# Shaping a nanobody against Dendrobium SUMO

The target is the small ubiquitin-related modifier (SUMO) of Dendrobium, possibly a single domain of the protein.

Target sequence: MASTSSKQDKGKSKKRKGEEIISLKVKSKDGEGEEIIYRVNATSKINELKKDYSNYQSFPINSIDFFFNGREIRDEDTPEQLKMKDGDEIEALIQ

Its site combines strand residues, including I36, I37, Y38, R39, V40 and N41, with helical residues E48, L49, D52 and Y56. The binder is a 123-residue nanobody.

Starting sequence: QVQLQESGGGLVQAGGSLRLSCTTSGRTDSIDEMSWFRQAPGEEREFVGAISWSGDSTDYADSVKGRFTISRDNAKNTFYLQMNSLKTEDTAVYYCAAARLGPSSGILAPPYWGQGTQVTVSS

Folding the sequences together gives this model.
């Protein structure tokens, strides 16, 4: 480990501040289509997740709206700002 | 393109230990994270823990912190989940997952999944 990066296993199992990674589920609002589980940094913009979802599912990004607890997610929203927790669901509406 | 094979599941008494293995094969050069999830009957699949492909960082669900450890065999494409102080609520099918780096920073592409291995903790 010439880069002096932290050794695996040496008690660095805990998340660092601002580096919380959570698991989010993306699911079609109409209940069709596969649920996809993503590992995301809680401070990352959810619009970045929408870009990946668009590419993976082959939907145009402009055809996708994301919702959390019934409210539309905006481009600059982050999981931290929306108080999302590990295991929370994002509903995708495909137009 | 990537294949995952779990092993090591079984029946164990509460308070006991069990080690699961996940062997990766195929094209692994784009894998960024290996993780374990579990699913109990009637429940949604839940995150257990993850390790970066390099082995440099780990993360665990609160329910397993201090009891479970993820590690990697440096010479092999094998990842382990060491489960100690097992409880009956740890009973589930355990899945190994391999996630590739996605096109967006901080977002991982949906993972490849293994078949799962049953862990049953009896009281």
């Amino acid at each position: 480990m010439a880069s002096t990066s932290s050794k695996q296993d040496k008690g660095k199992s805990k998340k660092r501040k601002g580096e919380e990674i959570i698991s989010l589920k993306v699911k079609s609002k109409d209940g069709e289509g596969e649920e996809i589980i993503y590992r995301v940094n809680a401070t990352s913009k959810i619009n970045e997740l929408k870009k990946d979802y668009s590419n993976y599912q082959s939907f145009p990004i402009n055809s996708i709206d994301f919702f959390f607890n019934g409210r539309e997610i905006r481009d600059e929203d982050t999981p931290e700002q929306l108080k999302m927790k590990d295991g929370d669901e994002i509903e995708a509406l495909i137009q | 393109q990537v294949q995952l094979q779990e092993s090591g599941g079984g029946l164990v008494q509460a308070g006991g230990s069990l080690r699961l293995s996940c062997t990766t094969s195929g094209r692994t050069d784009s894998i960024d994270e290996m993780s374990w999830f579990r699913q109990a009957p009637g429940e949604e699949r839940e995150f257990v823990g993850a390790i970066s492909w390099s082995g440099d960082s780990t993360d665990y669900a609160d329910s397993v912190k201090g009891r479970f450890t993820i590690s990697r065999d440096n010479a092999k494409n094998t990842f382990y989940l060491q489960m100690n102080s097992l409880k009956t609520e740890d009973t589930a099918v355990y899945y190994c997952a391999a996630a590739r780096l996605g096109p967006s920073s901080g977002i991982l592409a949906p993972p490849y999944w293994g078949q799962g291995t049953q862990v049953t903790v009896s009281s």

Numbering runs sequentially along each chain, not by an antibody scheme. At the start, the binder's CDR3 loop spans strand and helix, its framework F37 and W113 rest on target I37, and its E33 and D59 form salt bridges with target R39.

Every structure and outcome here comes from prediction, not from measurement. Each round mutates the best design so far, called the reference, and is judged against it.

## Round 1: D59Y

What happens when a CDR2 aspartate becomes tyrosine?

Result: The variant ranks worse and is dropped. Binder D59 touches target K15 and pairs with R39. Tyrosine cannot form that salt bridge, a possible cost, but the variant's placement is too uncertain to show its contacts.

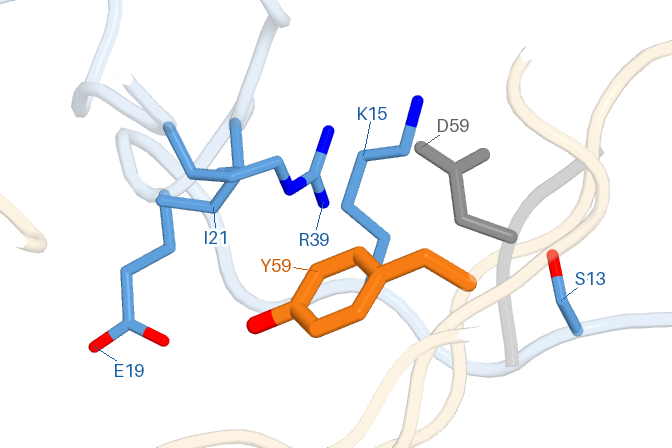
D59Y near target K15, I21 and R39, with the old side chain gray, the new one orange and target residues blue. These views use one predicted model apiece and draw its polar contacts as dashes; a bond that most other predictions lack is treated as absent in the text.

## Round 2: A50D, S104R and A109R

How do three new charges in CDR2 and CDR3 fare?

Result: Predicted affinity falls sharply, and the reference stays. Beforehand, binder S104 hydrogen-bonds to target E48, while A50 and A109 graze target R39 and D52, respectively. The new charges look complementary, but the larger side chains may not fit. No reliable pose emerges, and no single mutation can be blamed.

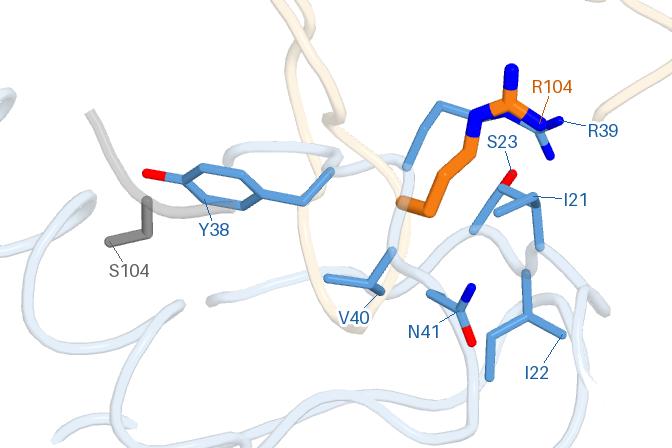
S104R, overlaid on the reference pose, with target Y38, R39, V40 and N41.

## Round 3: I51Q, D56S and D59E

What follows from three polar replacements in CDR2?

Result: Computed binding goes down, so none is kept. Binder I51 and D56 have no stable target contacts. Glutamate preserves the charge that D59 offers target R39, though its extra length may suit the pairing less. The uncertain pose leaves the cause open.

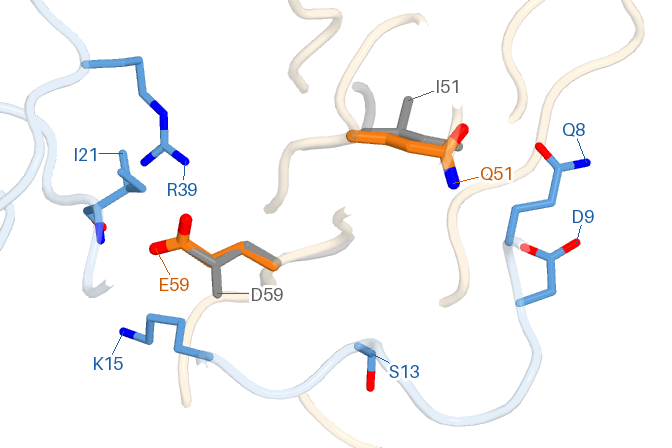
D59E and I51Q, overlaid on the reference pose, with target K15, I21 and R39.

## Round 4: S54G, G55K and S104G

What if two serines become glycine and a glycine becomes lysine?

Result: The set is predicted to be damaging and is discarded. Binder S54 and G55 in CDR2 make no lasting contact, whereas S104G removes a CDR3 hydroxyl beside target E48. Lost hydrogen bonding or altered loop shape could matter, but the variant cannot be placed with confidence.

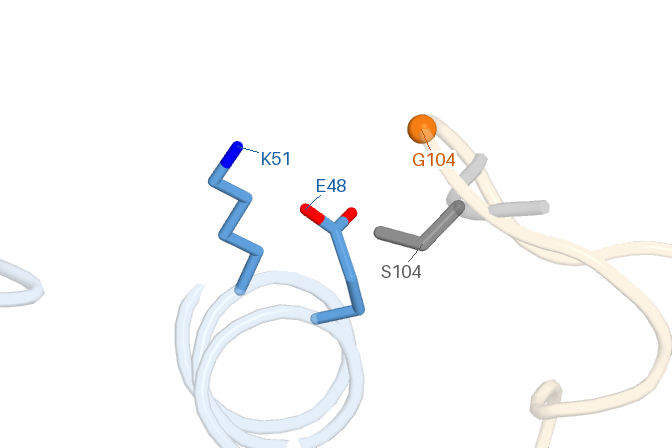
S104G beside target E48 and K51.

## Round 5: I51D, D56R and D59N

How does CDR2 respond to rearranged charges?

Result: The variant ranks about the same, leaving the reference in place. Binder position 51 still makes no regular contact. N59 hydrogen-bonds to target K15 but gives up the R39 salt bridge, while binder R56 pairs with target E19 near the like-charged R16.

As the pose shifts, binder E44 pairs with target K27, binder R45 meets target I37, and binder S104 loses a hydrogen bond to target E48. Gains and losses plausibly cancel.

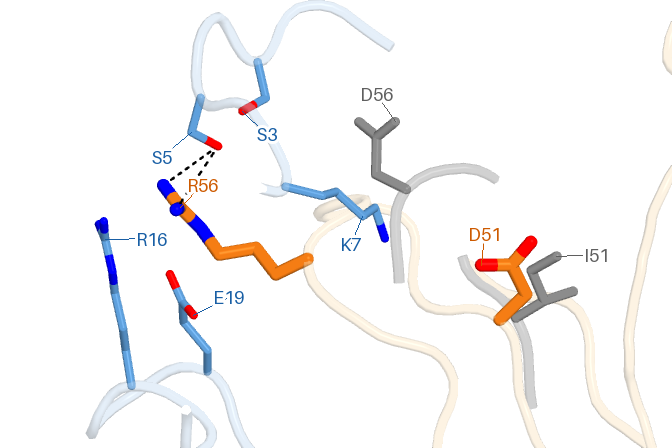
D56R and I51D with target K7, R16 and E19, the old binder overlaid on the new pose.

## Round 6: G55K, D56Y and G106S

What do larger side chains do at these CDR2 and CDR3 positions?

Result: Predicted affinity falls, and the reference stands. Of the three original residues, only G106 engages the target, through a backbone hydrogen bond with N41. Serine may disfavor the backbone shape this requires, although the companion mutations and an unreliable pose prevent a firm explanation.

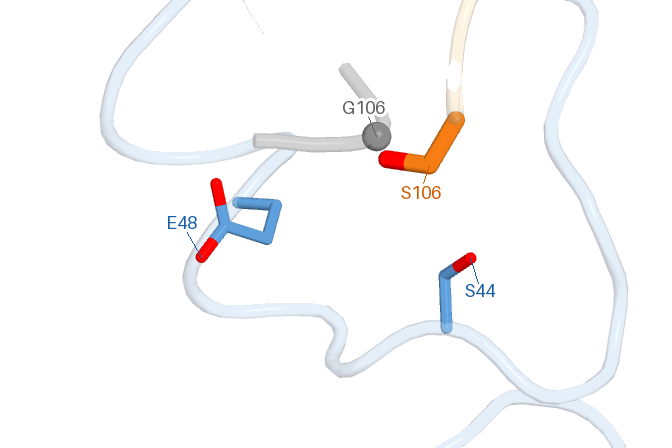
G106S near target S44 and E48.

## Round 7: M34L, I107T and P110L

What comes of one CDR1 mutation combined with two in CDR3?

Result: The variant ranks better and becomes the reference. Binder P110 lies against target I36, Y38 and Y56; in the shifted pose, L110 contacts I37, Y38 and R39 and forms a backbone hydrogen bond with I37. Unlike proline, leucine has a backbone NH to offer a strand.

Binder A109 also settles against target Y38. Binder T107 keeps target Y38 and V40 but loses E48, L49 and D52, while binder position 34 stays outside the interface. P110L is a plausible driver, but its effect is not isolated.

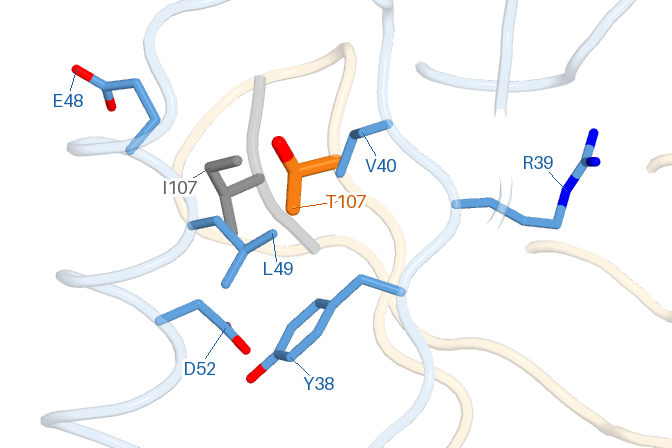
I107T with target Y38, V40, E48, L49 and D52.

## Round 8: P103G

What happens when a rigid CDR3 proline becomes flexible glycine?

Result: Computed binding goes up markedly, and the mutation is carried forward. Binder P103 rests against target K51 and D52, whereas G103 has no persistent contact, so contacts alone do not explain the gain. The pose shifts, suggesting that a freer loop seats its other residues better.

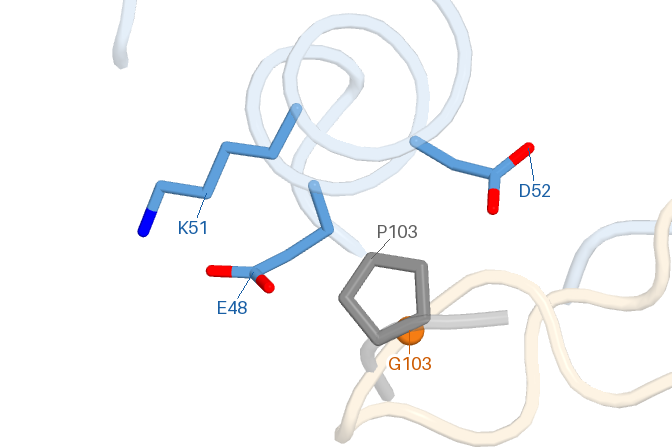
P103G near target E48, K51 and D52.

## Round 9: A109I

How does isoleucine compare with this CDR3 alanine?

Result: It ranks worse, so alanine stays. Binder I109 adds target I36 to the existing Y38 contact, and binder L108 gains contact with target R39. However, binder R100 loses its salt bridge to target D52. Branching right beside the backbone may disturb the loop.

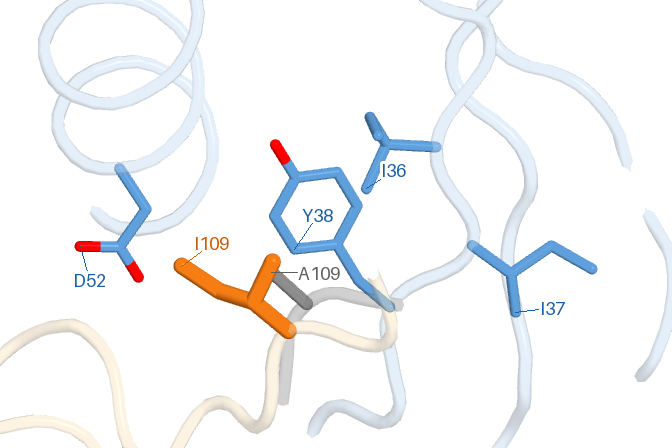
A109I with target I36, I37, Y38 and D52.

## Round 10: L110M

What if this CDR3 leucine becomes unbranched methionine?

Result: Predicted affinity falls steeply, and leucine is retained. Binder M110 keeps the backbone bond to target I37 and still touches I37 and R39, but loses Y38. Leucine's forked shape probably fits against that ring in a way that hydrophobicity alone cannot supply.

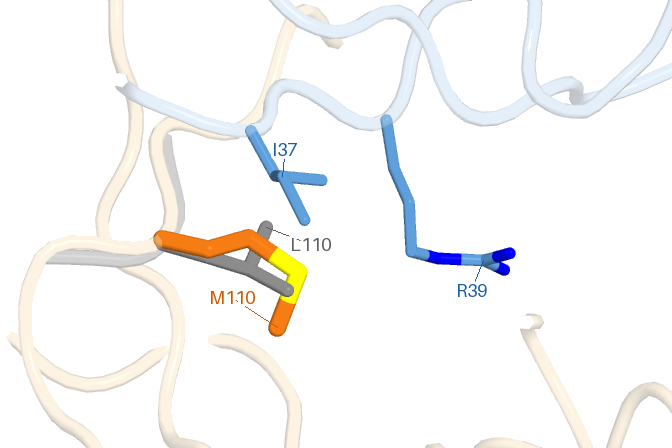
L110M with target I37 and R39, the old binder overlaid on the new pose.

## Round 11: T107F

How does an aromatic ring fare in place of this CDR3 threonine?

Result: The mutation is predicted to be tolerated, with no clear gain, and is not adopted. The pose shifts, and binder F107 keeps target V40 while exchanging Y38 for E48 and L49. Reaching the helix seems to offset the lost strand contact.

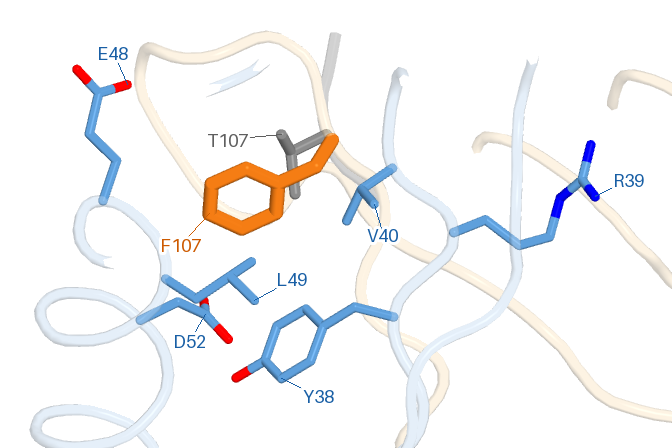
T107F with target Y38, V40, E48 and L49, the old binder overlaid on the new pose.

## Round 12: T107I

What does restoring the original isoleucine do?

Result: Predicted affinity rises, giving a new reference. Binder I107 holds target Y38 and V40, as threonine does, and adds S44, E48 and L49. Binder G106 also regains its backbone bond with target N41. Isoleucine apparently has the shape and nonpolar surface to span strand and helix together, which suggests that round 7 gains despite I107T.

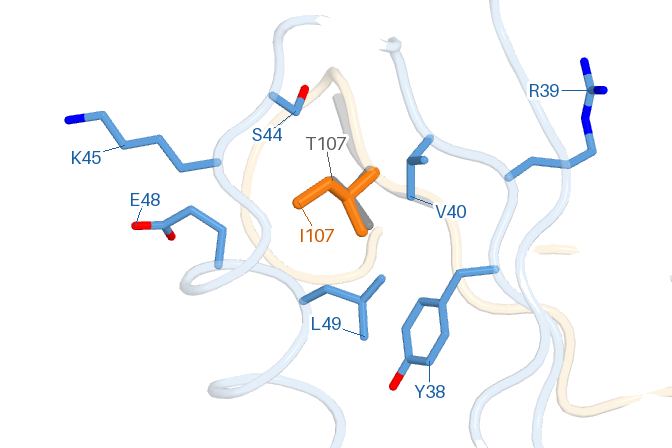
T107I with target Y38, V40, S44, E48 and L49, the old binder overlaid on the new pose.

## Round 13: A109L

How does leucine behave at CDR3 position 109?

Result: Computed binding is essentially unchanged, and alanine remains. Binder L109 keeps target Y38 and adds Y56; binder L108 gains target R39, while binder I107 loses target S44. Unlike isoleucine, leucine spares binder R100's salt bridge, so the place of branching may matter more than size.

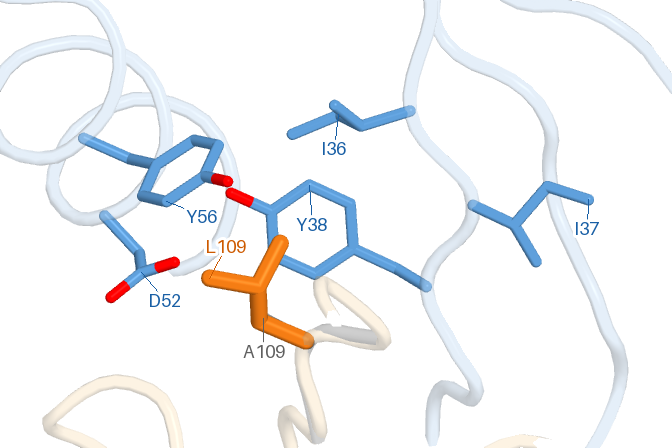
A109L with target I36, Y38, D52 and Y56.

## Round 14: I107H

What does a polar ring do at CDR3 position 107?

Result: The variant ranks worse and is set aside. Binder H107 retains target V40, S44 and L49 and hydrogen-bonds to the K45 backbone, but loses Y38 and E48. Binder S105 gains a hydrogen bond to target E48, while binder G106 loses its bond to target N41. The new polar contacts seem not to repay these losses.

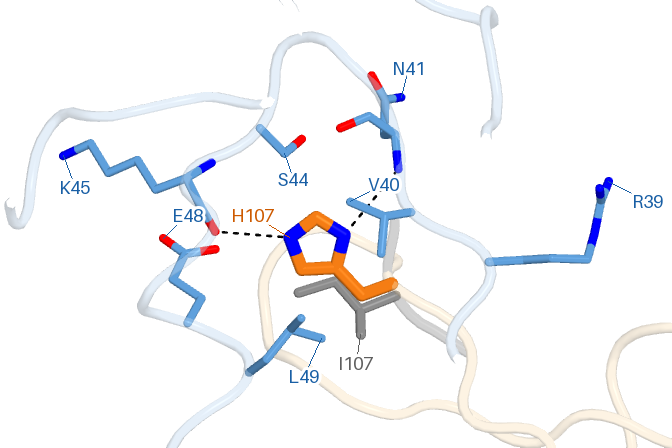
I107H with target V40, N41, S44, K45, E48 and L49.

## Round 15: L110F

What if phenylalanine occupies CDR3 position 110?

Result: The mutation is predicted to be severely damaging and is rejected. Like methionine, binder F110 keeps target I37 and R39 but loses Y38. The pose shifts: binder R45 reaches target I37, but binder F37 leaves target S23, and both salt bridges to target R39 disappear. The ring may be too bulky for the reference arrangement.

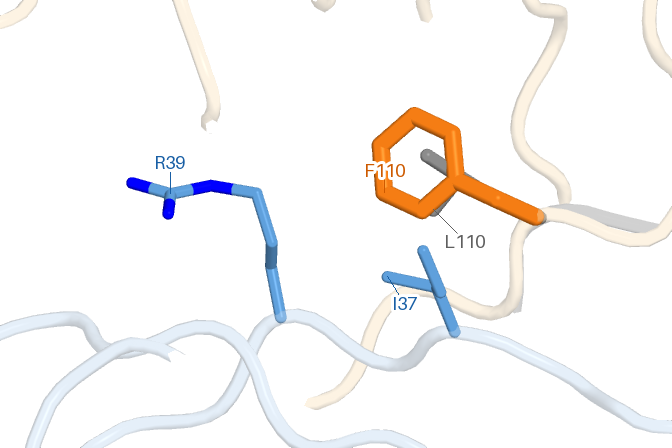
L110F with target I37 and R39, the old binder overlaid on the new pose.

## Round 16: E33D, L101V and G103P

What follows when two side chains shorten and proline returns to CDR3?

Result: Computed binding drops a long way, and the reference holds. Binder D33 in CDR1 still pairs with target R39. V101 loses a faint contact with target D52, which binder position 103 brushes before and after, and binder I107 loses target S44. These small changes hardly explain the drop. Round 8 makes the returning proline a suspect, though its companions may contribute.

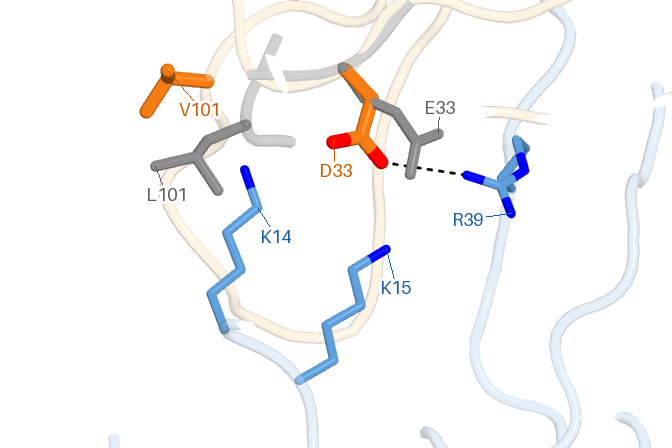
E33D and L101V with target K14, K15 and R39, the old binder overlaid on the new pose.

## The resulting design

The best design is that of round 12. It carries M34L, P103G and P110L, ranks far better than the start, and has a confidently predicted interface.

Final sequence: QVQLQESGGGLVQAGGSLRLSCTTSGRTDSIDELSWFRQAPGEEREFVGAISWSGDSTDYADSVKGRFTISRDNAKNTFYLQMNSLKTEDTAVYYCAAARLGGSSGILALPYWGQGTQVTVSS

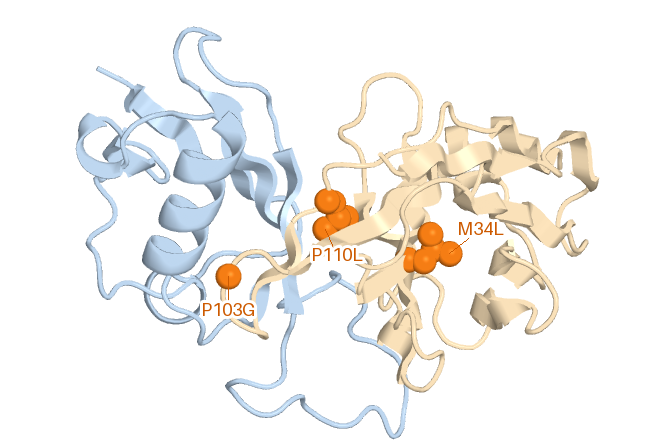
The final complex, with the target pale blue, the binder pale orange and side chains that differ from the start as orange spheres.

## What this target wants

The predictions favor a CDR3 that runs along the target strand, with binder G106, L108 and L110 making backbone hydrogen bonds to target N41, R39 and I37, respectively. Among the side chains tried, they prefer isoleucine at 107 and leucine at 110, both touching target Y38, and glycine over proline at 103. Alanine suffices at 109, where leucine is tolerated.

Around this core, the favored model pairs binder E33 and D59 with target R39, binder E44 with target K25, and binder R100 with target D52. The binder's aromatic F37 and W113 cover target I37, its F47 lies against target R39, and its P111 meets target Y56.

In the binder, the predictions argue most strongly against methionine or phenylalanine at 110 and proline at 103, and also against histidine at 107, isoleucine at 109 and tyrosine at 59.